Nanobody design against a Brachyspira BspA-like surface antigen

The target was the surface antigen BspA-like protein from Brachyspira.

Target sequence: MLYAIKEINIPNSVNTIGAYAFQSCLNLEKIIFGDNLETIGDGAFIYCQSLKELTIPSSLKSIGNNAFDSASSLTTVTYLGKTPDDITTKGSGIFDNCTSLTTLIVPNATNPNDEKWKTFLGGKFTIVKQQ

Starting nanobody, numbered sequentially along the chain: QVQLQESGGGLVQAGGSLRLSCAASGRTSSIKQNGWFRQAPGKEREFVAAIILKFDFRNYADSVKGRFTISRDNAKNTVYLQMNSLKPEDTAVYYCAAHSLGEGGKVEVYWGQGTQVTVSS

However plausible they may seem, the structures and binding effects described here were computed, not measured.

1. The first candidate swapped F to H at position 57 in CDR2 and V to L at position 107 in CDR3, and it ranked far higher than the starting nanobody. H57 lay against target Y20, as phenylalanine had. L107 kept valine's contact with target Y47 and backbone hydrogen bond to Q49, and also reached L26. Elsewhere, binder F55 and K106 gained contacts with target I46 and Q49, respectively, while binder H99 lost its hydrogen bond to target S24. The longer leucine may have buried more nonpolar surface, but neither swap was tested alone. This candidate became the template, the running best on which further swaps were made.

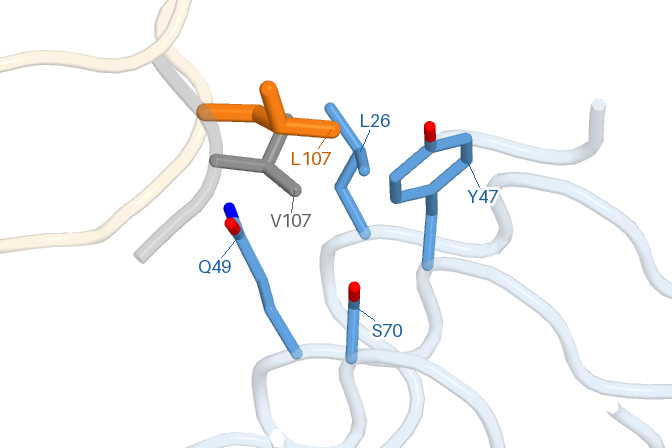
V to L at position 107 beside target L26, Y47, Q49 and S70, with the old side chain gray, the new one orange and target residues blue. These views use one predicted model apiece and draw its polar contacts as dashes; the text follows the consensus of the predictions, so the two can differ.

2. With N to H at position 59 in CDR2, the nanobody was predicted to bind worse than the template. Asparagine had only grazed target Q23, and histidine brushed M1, A19, Y20 and Q23. These faint contacts did not explain the decline, and N59 stayed.

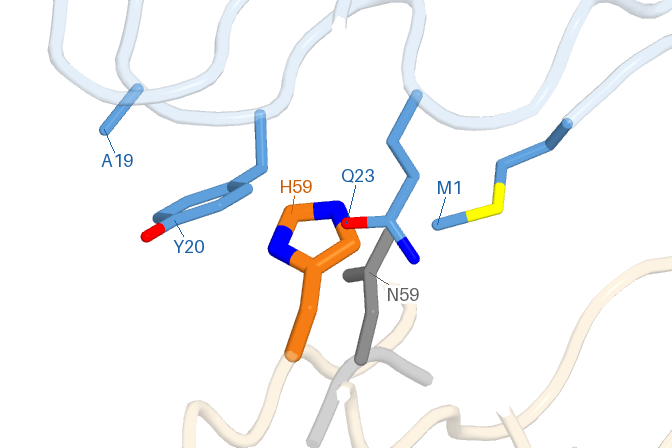
N to H at position 59, near target M1, A19, Y20 and Q23.

3. Swapping I to P at position 52 in CDR2 put the candidate far behind in the prediction. Isoleucine had rested against target Y20 and Q23, whereas the proline variant could not be placed reliably on the target. Proline may have removed useful packing or distorted the backbone, and it was not kept.

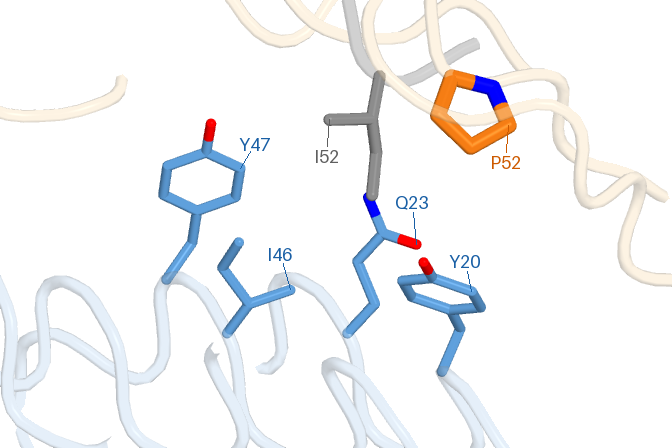
I to P at position 52, with target Y20, Q23, I46 and Y47.

4. This candidate combined F to Y at position 55 in CDR2 with L to G at position 107, and it ranked far lower. In the template, F55 touched target I46 and N66, and L107 covered target L26 and Y47. No dependable binding geometry emerged for the variant. Glycine removed a nonpolar side chain and tyrosine added a hydroxyl, either of which could have been costly. Both were dropped.

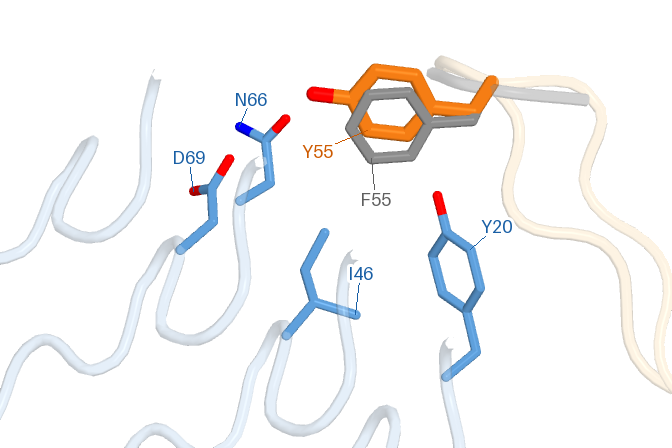
F to Y at position 55, overlaid on the template's pose beside target Y20, I46, N66 and D69.

5. Swapping I to Y at position 52 and L to W at position 107 gave much worse predicted binding. The old side chains had fitted against target Y20 and Q23 and target L26 and Y47, respectively, but the new complex was too uncertain to assign contacts. One or both larger rings may have crowded the interface. The template was unchanged.

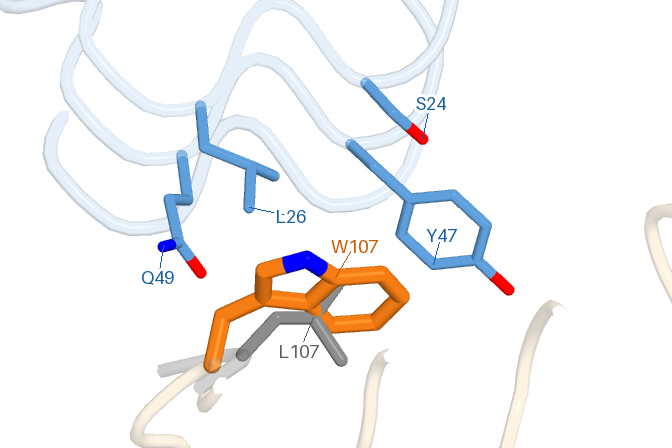
L to W at position 107, superimposed on the template's pose with target S24, L26, Y47 and Q49.

6. A candidate with H to L at position 57 came out far behind in the prediction. Leucine still touched target Y20, while a hydrogen bond to target Q23 was lost by binder Q33 and gained by binder N59. A flat ring probably suited the Y20 side chain better than a branched aliphatic group did, so the ring's loss may explain the drop. H57 remained.

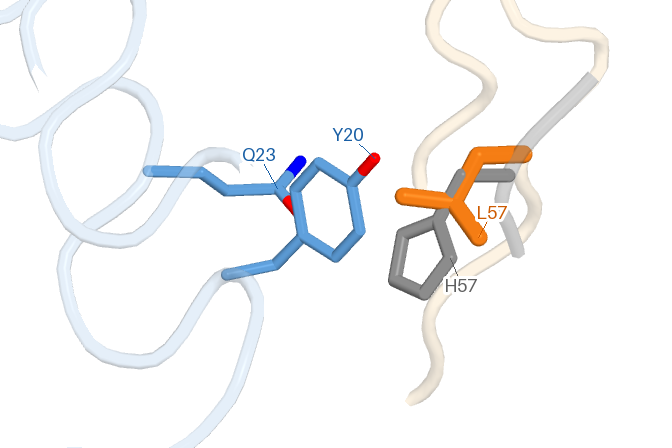
H to L at position 57, next to target Y20 and Q23.

7. Together, I to S at position 52 and L to F at position 107 ranked far below the template. No trustworthy arrangement was found, leaving the fate of the earlier contacts with target Y20, Q23, L26 and Y47 unknown. Small, polar serine offered less packing surface and phenylalanine needed more room, but their effects could not be separated. Neither was retained.

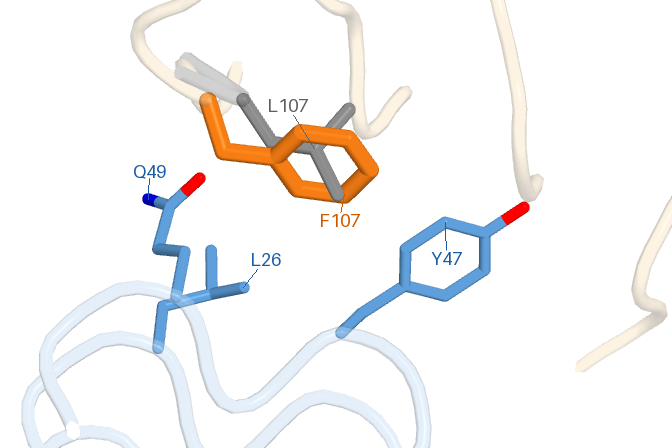
L to F at position 107, laid onto the template's pose near target L26, Y47 and Q49.

8. The swap of K to L at position 32 in CDR1 was predicted to weaken binding. Both residues leaned on target Y47, which binder I52 now also contacted. The contacts offered no clear cause, and K32 was kept.

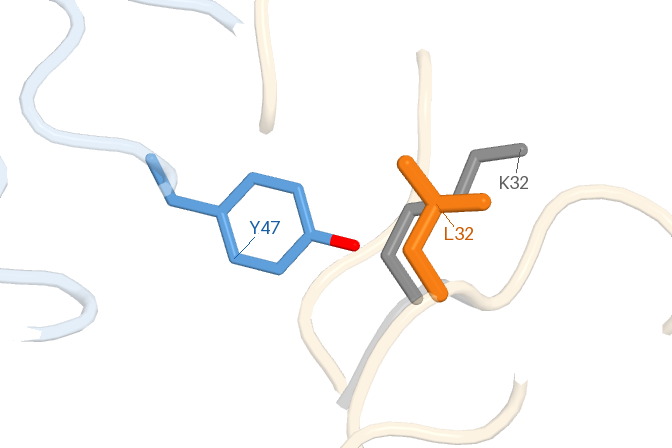
K to L at position 32, beside target Y47.

9. Changing K to R at position 54 in CDR2 produced a candidate predicted to bind better. Both side chains formed a salt bridge with target D69. Arginine's flat guanidinium group can donate several hydrogen bonds and may have met the carboxylate with better geometry. This candidate became the template.

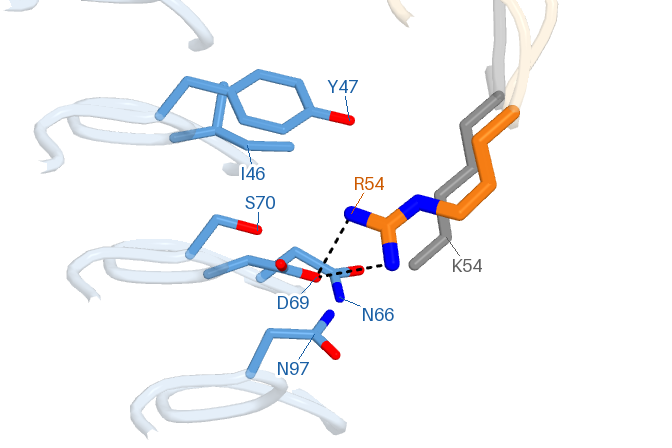
K to R at position 54, with target D69 and nearby I46, Y47, N66, S70 and N97.

10. With H to Y at position 57, the candidate ranked about level with the template. Tyrosine sat against target Y20 just as histidine had. Set beside the leucine result, this suggested that an aromatic ring mattered more here than histidine's particular chemistry. The template kept H57.

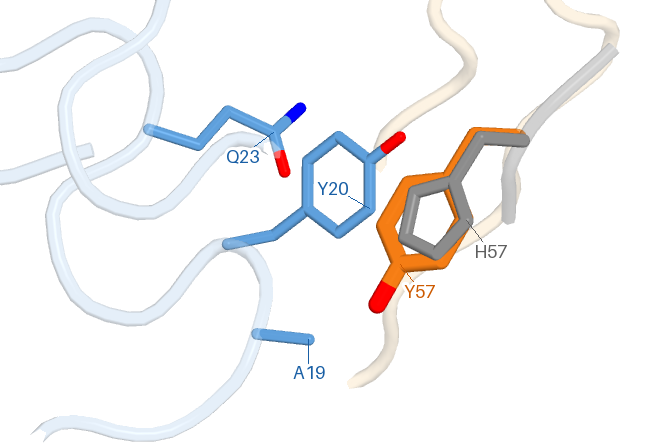
H to Y at position 57, near target A19, Y20 and Q23.

11. The paired swaps I to M at position 52 and L to I at position 107 ranked lower. M52 kept the template's contacts with target Y20, Q23 and I46 and added Y47. I107 still met target L26 and Y47 and held the backbone hydrogen bond to Q49, against which it now also packed. Methionine's flexibility or isoleucine's branching near the backbone may have outweighed the wider contact. Neither swap was adopted.

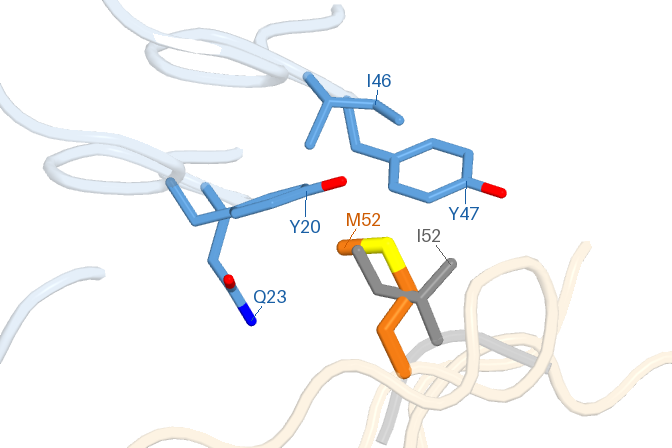
I to M at position 52, among target Y20, Q23, I46 and Y47.

12. Made alone, F to Y at position 55 was predicted to bind worse. The ring stayed against target I46 and N66, the tyrosine formed hydrogen bonds to target N66 and D69, and binder K32 picked up contact with target Y47. The new bonds perhaps failed to repay the cost of stripping water from the hydroxyl. F55 stayed. The setback was smaller than for candidate 4, suggesting that G107 had contributed there, although the templates differed.

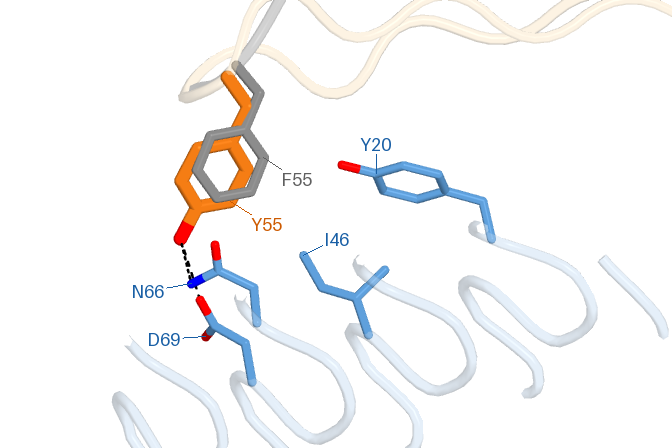
F to Y at position 55, with target Y20, I46, N66 and D69.

13. The candidate carrying Q to E at position 33 in CDR1 came out ahead in the prediction. Glutamate preserved glutamine's hydrogen bonds to target Q23 and S24, while its packing shifted from target Y47 to M1. A charged acceptor of nearly the same size may have suited these polar partners better. The swap was carried into the template.

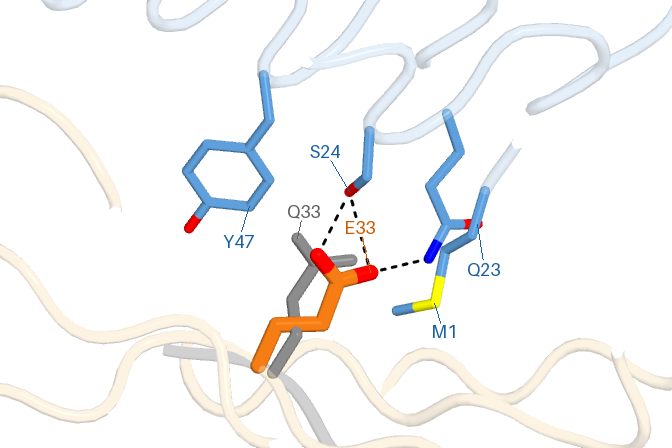
Q to E at position 33, beside target M1, Q23, S24 and Y47.

14. Two CDR3 swaps, G to L at position 105 and L to F at position 107, lowered the ranking. Position 105 only skimmed target S72 with either residue. F107 retained the contacts with target L26 and Y47 and the backbone hydrogen bond to Q49. It also pressed against Q49, while binder K106 lost its packing there. The ring may have displaced the lysine, though an effect of L105 on the loop could not be excluded. Both swaps were discarded.

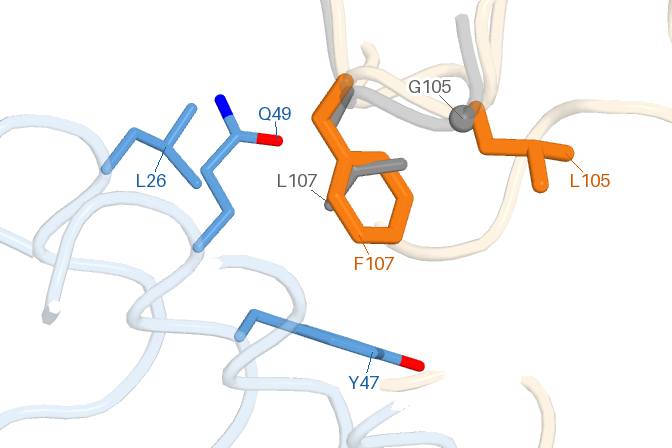
L to F at position 107 and G to L at position 105, with target L26, Y47 and Q49.

15. Swapping L to Q at position 101 in CDR3 left predicted binding essentially unchanged. Neither residue made lasting contact with the target, which probably explained why polarity mattered little. L101 remained.

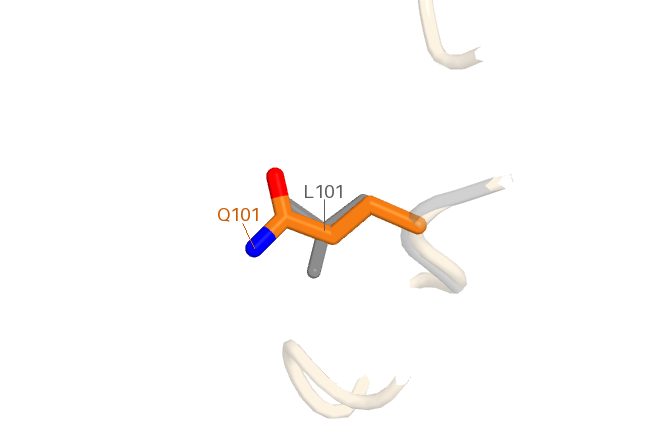
L to Q at position 101, with no target residue close enough to show.

16. A candidate with R to K at position 58 in CDR2 ranked about the same as the template. The swap conserved the positive charge, and neither side chain consistently engaged the target. R58 was kept.

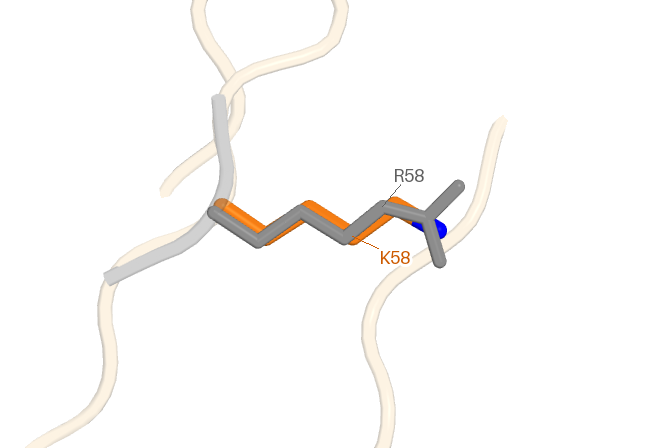
R to K at position 58, with no target residue near enough to draw.

The best design overall was candidate 13, which ranked far higher than the starting nanobody and had a confidently predicted interface. It carried Q to E at position 33, K to R at position 54, F to H at position 57 and V to L at position 107.

Final sequence: QVQLQESGGGLVQAGGSLRLSCAASGRTSSIKENGWFRQAPGKEREFVAAIILRFDHRNYADSVKGRFTISRDNAKNTVYLQMNSLKPEDTAVYYCAAHSLGEGGKLEVYWGQGTQVTVSS

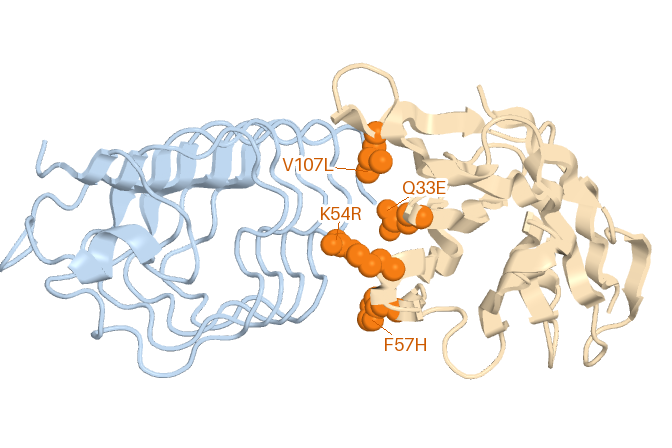
The whole final complex, with the target pale blue, the binder pale orange and side chains that differ from the start as orange spheres.

The predictions favored a binder that covered the tyrosines and aliphatic residues of the target's loops with closely fitting side chains. Medium-sized aliphatic residues served at two sites: I52 against target Y20, Q23, I46 and Y47, and L107 against target L26 and Y47, with a backbone hydrogen bond to Q49. Rings served at two others: phenylalanine at 55 against target I46 and N66, and histidine or tyrosine at 57 against target Y20. The preferred polar residues were arginine at 54, paired with target D69, and glutamate at 33, bonded to target Q23 and S24. Binder F37, F47, A50, H99, V109 and W111 surrounded target M1 and Y3, and binder K106 engaged target Q49 and S73, although none of these positions was varied.

The predictions disfavored proline at binder position 52, tyrosine at 55, leucine at 32 or 57, and histidine at 59. Every candidate that replaced L107 also fell behind, though always with a second swap present. Extra bulk or extra contacts did not by themselves improve predicted binding, and the favored swaps were modest ones that preserved most of the existing interactions.